# Nanobody side chains against a Uma2 family endonuclease

The nanobody covers a surface of a Mesorhizobium Uma2 family endonuclease where a helix lies beside strands and loops. Aromatic and aliphatic side chains form a hydrophobic patch there, with acidic and basic residues nearby.

Target: MNIQSRLPTTPDEFLRWNEGREGKREFVNGKVVEMMINVTRNHARIATNTLVALARRLDLARFDVGSADFGVRTPDGIRYPDVYVDHKTDASRGDDLAATEPVMLVEILSSSSYGRDFVEKLADYSKVASLRHYLILSQDDPRAWLWSRGDSSEWTGPKEIVGADEKVELQALAIALDMSELFAGIGH

Starting nanobody: QVQLVESGGGLVQAGASLRLSCAASGSLSLDNVPQAGWYRQAPGKQRELVAAIIVELGITNYADSVKGRFTISRDRAKNMVYLQMNSLKPEDTAVYYCNFLYFEDGRLELSWGQGTQVTVSS

A model of the two together, with the target as the first chain:
Amino acid sequence: MNIQSRLPTTPDEFLRWNEGREGKREFVNGKVVEMMINVTRNHARIATNTLVALARRLDLARFDVGSADFGVRTPDGIRYPDVYVDHKTDASRGDDLAATEPVMLVEILSSSSYGRDFVEKLADYSKVASLRHYLILSQDDPRAWLWSRGDSSEWTGPKEIVGADEKVELQALAIALDMSELFAGIGH
Amino acid sequence: QVQLVESGGGLVQAGASLRLSCAASGSLSLDNVPQAGWYRQAPGKQRELVAAIIVELGITNYADSVKGRFTISRDRAKNMVYLQMNSLKPEDTAVYYCNFLYFEDGRLELSWGQGTQVTVSS
């Protein structure tokens, strides 16, 4: 099948086109971007730890917490962050393919991360109106960078958080995450 | 870590303007700097955000106390980040620090400058 003759041109077309397809992709500036599917053990463990830490602290009647394969609409298109927190609204449906009101997104920094891709994601996510927290986690040591947006709609950050004894304060969600929990079991 | 050097501080009268500059040591290019910012710290107070910029796209954020008076900008050709401070007030008196969030050897790093003093007399 000639993939070029069927490529989506809008975010909604992309979401439908991508459903059930093998591989990982994002939709960025009108183009389908192929993504690497393999992650390290540290990456996978930190993603799971973060999901569990959020789910244990958040009211799951009000928030959906999940990982990979659920889309986030951004001004540039559709992205698939490592972990998300989506605020449930009257518009939220079980057959949605993307978050409706994402409040927090988490990305785990890859050793193969490209500088341009990081810059583009940071800029793109910063323009998501509902977003209040953006968290980047290292996979090599207990280190994080947090951007936050308060009532004024202005982003602050990054706040660098270093050490297993530290906390990630998520004011918009009224919770704090323990760095020791997020980085539990990472190896070298 | 990359060393950052601020310049342009000084003693001025209320209502005056100053332009602060921030440069990185060595060969660091702003192409590898996703975000840069200016913070300030007055005696006895915590360091607070003044302005930040997403370098490639020029998207800016400002503290409420400086909106309309201060402008953060960058010059990618000169590898410089600036803070233009207009209509200065005595409460703007502080040590001003720049920071760069940057990639080095596949790692994300955050570096701060040593600070430059801005003093605004009434």

All structures here are modeled, and every statement about binding is a prediction drawn from them, not a measurement. Residues are numbered sequentially along each chain, without an antibody numbering scheme. Each round makes replacements in the reference, the best design so far, and is compared with it.

Round 1. Arg107His replaces a CDR3 arginine that forms a salt bridge with target Asp141 while lying near the like charge of target Arg143. Computed binding goes down sharply. The variant has no reliable pose, but a mostly neutral histidine plausibly gives up the salt bridge without supplying another.

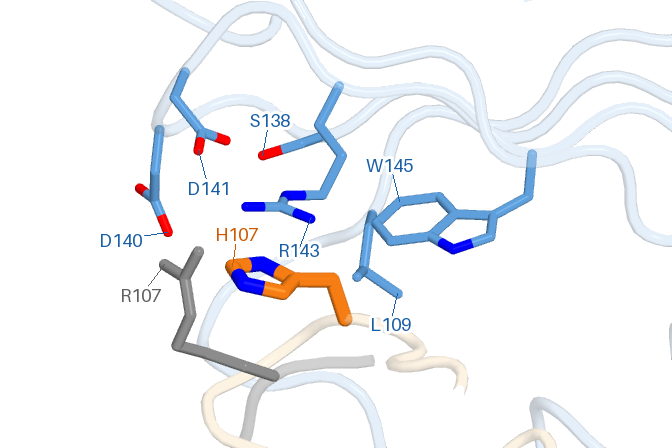
Arg107His is overlaid on the reference pose near target Asp141 and Arg143, with the old side chain gray, the new one orange and target residues blue. Dashes in these pictures mark polar contacts in a single prediction; the text goes by what most predictions agree on, which may be fewer bonds.

Round 2. Leu101Gln + Phe103Tyr alters two CDR3 residues: the leucine rests on target Phe118, Trp147 and Pro158, and the phenylalanine on target Leu109, Gly115 and Phe118. The pair is predicted to be very damaging. No dependable model emerges. Both replacements bring polar groups to a hydrophobic surface, a likely cost, but their effects cannot be separated.

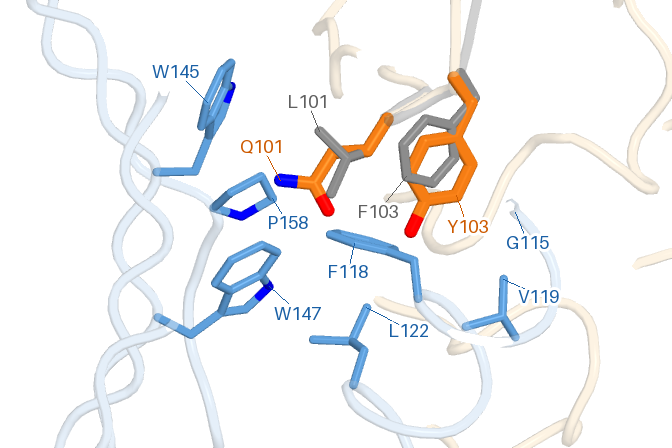
Leu101Gln + Phe103Tyr is overlaid on the reference pose beside target Phe118, Trp147 and Pro158.

Round 3. Leu101Tyr + Gly106Arg changes the same leucine and a CDR3 glycine that only grazes target Ser110 and Ser111. Computed binding goes up, and the variant becomes the reference. Binder Arg106 lies against both serines and target Gln139, and forms a salt bridge with target Asp140. Of the leucine's partners, the tyrosine keeps only Pro158. The whole pose shifts, so this round alone cannot assign the gain.

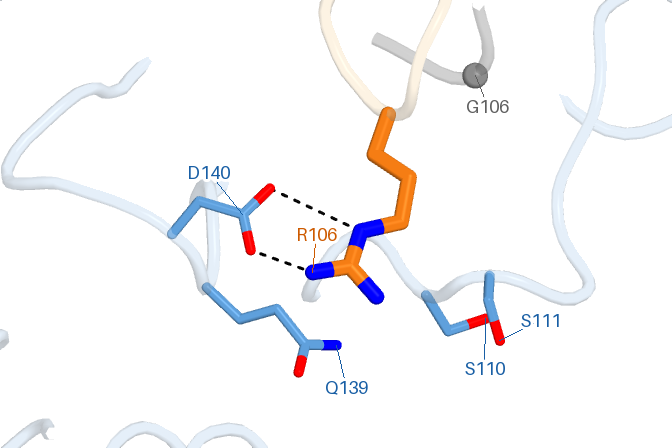
Gly106Arg is shown with target Ser110, Ser111, Gln139 and Asp140.

Round 4. Tyr101Leu returns leucine in place of the tyrosine touching target Pro158. This is predicted to be advantageous and is carried forward. The pose shifts again: leucine regains target Phe118 and Trp147, suggesting a better fit, and binder Tyr39 recovers its hydrogen bond to the backbone of target Gly157. The reference now differs from the start only by Gly106Arg, which isolates that replacement as favorable.

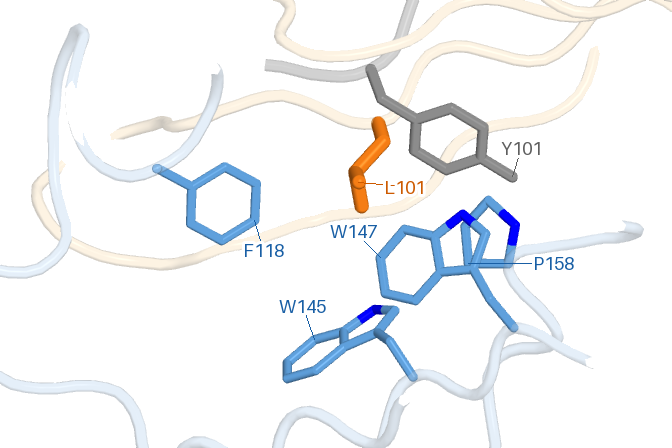
Tyr101Leu is shown among target Phe118, Trp145, Trp147 and Pro158.

Round 5. Asn61Ser + Leu108Tyr spans two loops. The CDR2 asparagine hydrogen-bonds to the backbone of target Trp155. The CDR3 leucine sits against target Leu109, Phe118 and Trp145, and its backbone hydrogen-bonds to target Arg143. Computed binding goes far down, and the pose is uncertain. Serine may be too short or tyrosine too bulky, and either or both could be responsible.

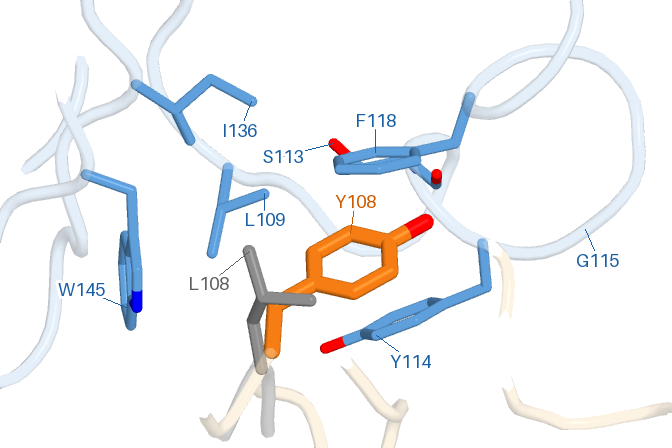
Leu108Tyr is overlaid on the reference pose near target Leu109, Phe118 and Trp145.

Round 6. Leu108Pro changes that leucine alone, where both side chain and backbone engage the target. It is predicted to be strongly damaging. Proline still meets target Phe118 and Trp145, but loses target Leu109 and the hydrogen bond to target Arg143, while contacts elsewhere rearrange. Its compact ring and lack of a backbone NH probably contribute.

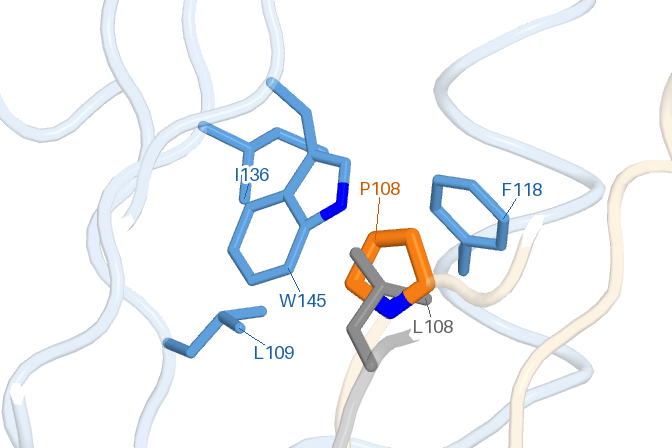
Leu108Pro is shown with target Leu109, Phe118, Ile136 and Trp145.

Round 7. Leu101Ile puts an isomer in place of the leucine lying on target Phe118, Trp147 and Pro158. Computed binding falls steeply. There is no trustworthy pose to inspect, but isoleucine is similarly hydrophobic and branches closer to the backbone, so shape seems to matter here.

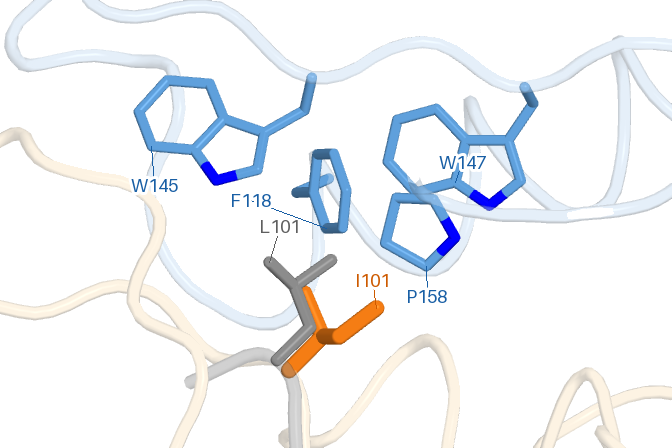
Leu101Ile is shown beside target Phe118, Trp145, Trp147 and Pro158.

Round 8. Arg106Lys replaces an arginine that, in the current pose, leans on target Tyr114 and hydrogen-bonds to it through the binder backbone. Computed binding is about unchanged, so lysine is predicted to be tolerated, though the reference keeps arginine. Lysine preserves both interactions, presumably because its long side chain can lie in much the same way.

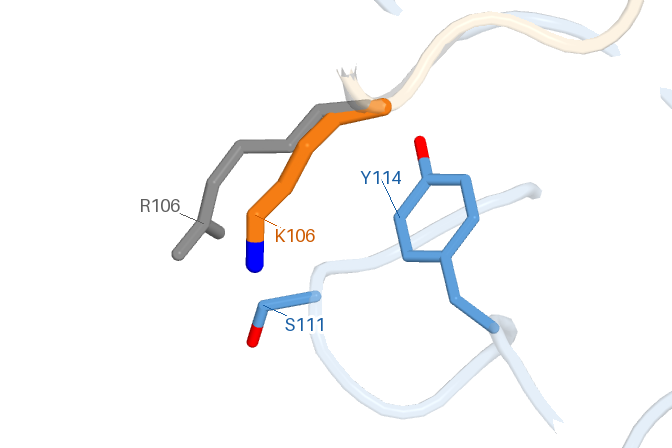
Arg106Lys is shown with target Ser111 and Tyr114.

Round 9. Asn61Val exchanges the CDR2 asparagine that bonds to the backbone of target Trp155. The prediction is a large loss of binding. The variant cannot be placed with confidence, but valine's side chain cannot hydrogen-bond, which suggests that the asparagine's polar contact is valuable.

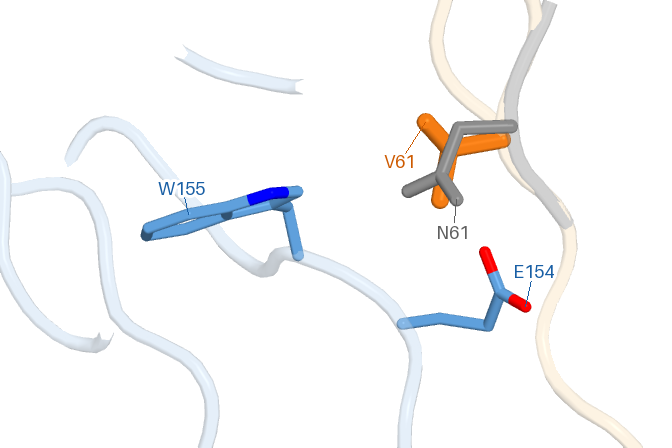
Asn61Val is overlaid on the reference pose near target Glu154 and Trp155.

Round 10. Glu56Trp replaces the CDR2 glutamate paired in a salt bridge with target Arg116. Computed binding goes down markedly, with no convincing pose. Tryptophan can stack against arginine in proteins, but here the lost charge and added bulk likely outweigh any such benefit.

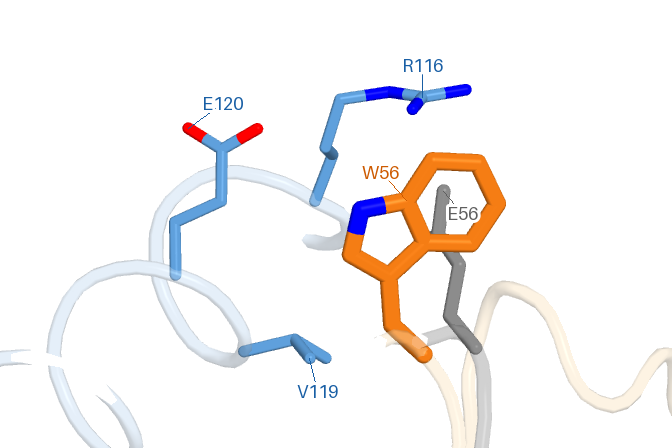
Glu56Trp is shown with target Arg116, Val119 and Glu120.

Round 11. Ile54Leu moves the branch of a CDR2 side chain that touches Leu122 and Ala123 on the target helix. The replacement is predicted to be highly damaging. Leucine touches the same residues, so the contacts do not explain the loss.

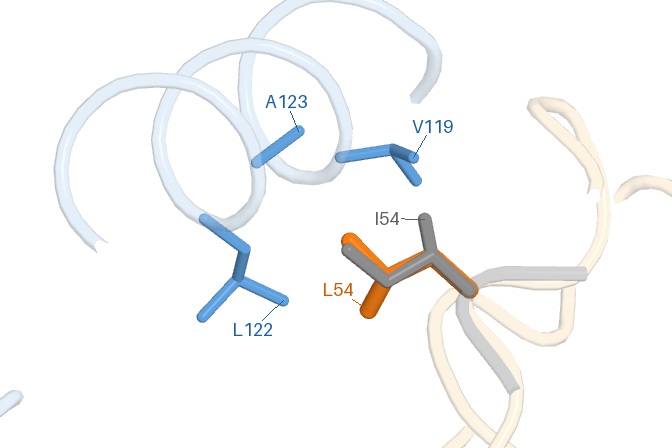
Ile54Leu is shown against target Val119, Leu122 and Ala123.

Round 12. Arg107Glu reverses the charge of the residue that pairs with target Asp141 and sits near target Arg143. Computed binding goes up, and this design becomes the reference. Glutamate forms a salt bridge with target Arg143, although it lies near the acidic target residues Asp140 and Asp141. Pairing with the arginine appears to be the better trade in this mixed patch. Histidine, in round 1, probably offers neither pairing.

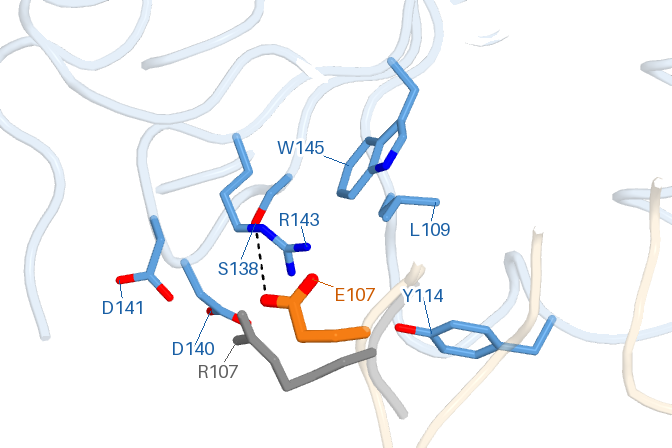
Arg107Glu is shown with target Asp140, Asp141 and Arg143.

Round 13. Glu107Ser + Leu108Ile replaces that glutamate and the neighboring leucine, which nestles against target Leu109, Phe118 and Trp145. Together they send computed binding far down. With the pose unresolved, a missing salt bridge and altered branching are both plausible causes.

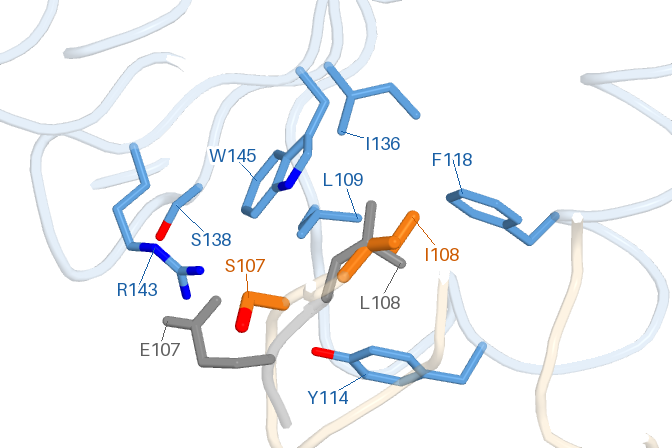
Glu107Ser + Leu108Ile is overlaid on the reference pose near target Phe118, Arg143 and Trp145.

Round 14. Ile59Arg + Glu107Val changes a CDR2 isoleucine in faint contact with target Ala123 and Lys127, along with the glutamate paired with target Arg143. The combination is predicted to be severely damaging, and it yields no reliable structure. Valine cannot keep the salt bridge, and the new arginine might repel target Lys127, but neither effect is isolated.

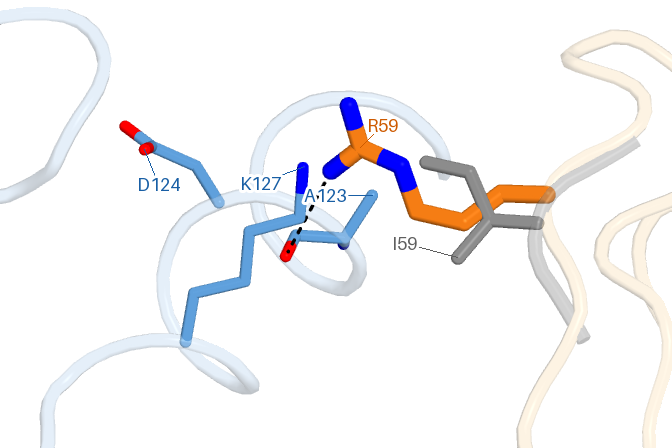
Ile59Arg is shown near target Ala123, Asp124 and Lys127.

Round 15. Leu108Met puts a longer, unbranched side chain where leucine meets target Leu109, Phe118 and Trp145. Computed binding drops a long way. Methionine keeps the backbone hydrogen bond and both aromatic contacts, and reaches target Ile136 and Trp147, but loses target Leu109. That loss or its greater flexibility may be the cost. Touching more residues does not ensure a better fit.

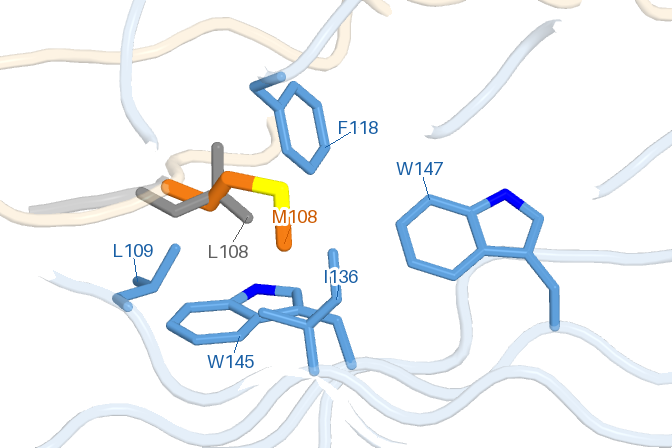
Leu108Met is shown among target Leu109, Phe118, Ile136, Trp145 and Trp147.

The best design is the reference from round 12. It carries Gly106Arg + Arg107Glu, and its computed binding is far better than that of the start.

Final nanobody: QVQLVESGGGLVQAGASLRLSCAASGSLSLDNVPQAGWYRQAPGKQRELVAAIIVELGITNYADSVKGRFTISRDRAKNMVYLQMNSLKPEDTAVYYCNFLYFEDRELELSWGQGTQVTVSS

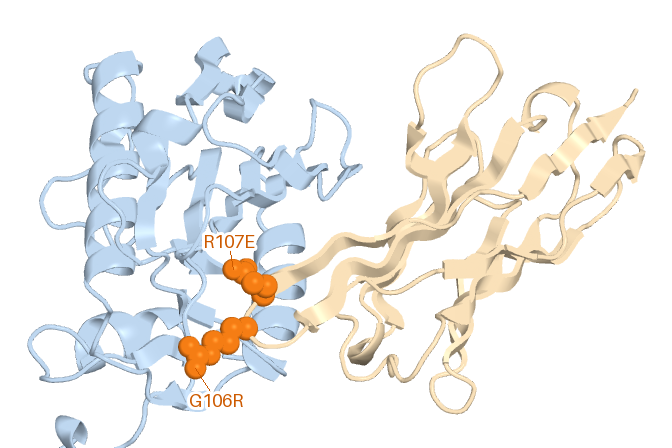
The final complex is shown with the target pale blue, the binder pale orange and the side chains of Gly106Arg + Arg107Glu as orange spheres.

The predictions favor a closely fitted hydrophobic center, with binder Leu101, Phe103 and Leu108 gathered around target Phe118 and the leucines reaching the nearby tryptophans. Leucine is the best residue tried at both 101 and 108, while binder position 54 prefers isoleucine against the helix. Binder Phe103 is never changed alone, so its requirements are less certain.

Around that center, they favor binder Glu56 facing target Arg116, binder Asn61 reaching the backbone of target Trp155, and binder Glu107 facing target Arg143. Binder position 106 suits a long side chain, either arginine or lysine, beside target Tyr114. The changes to avoid are those that remove these polar pairings or reshape the hydrophobic residues, where even an isomer can carry a large predicted cost.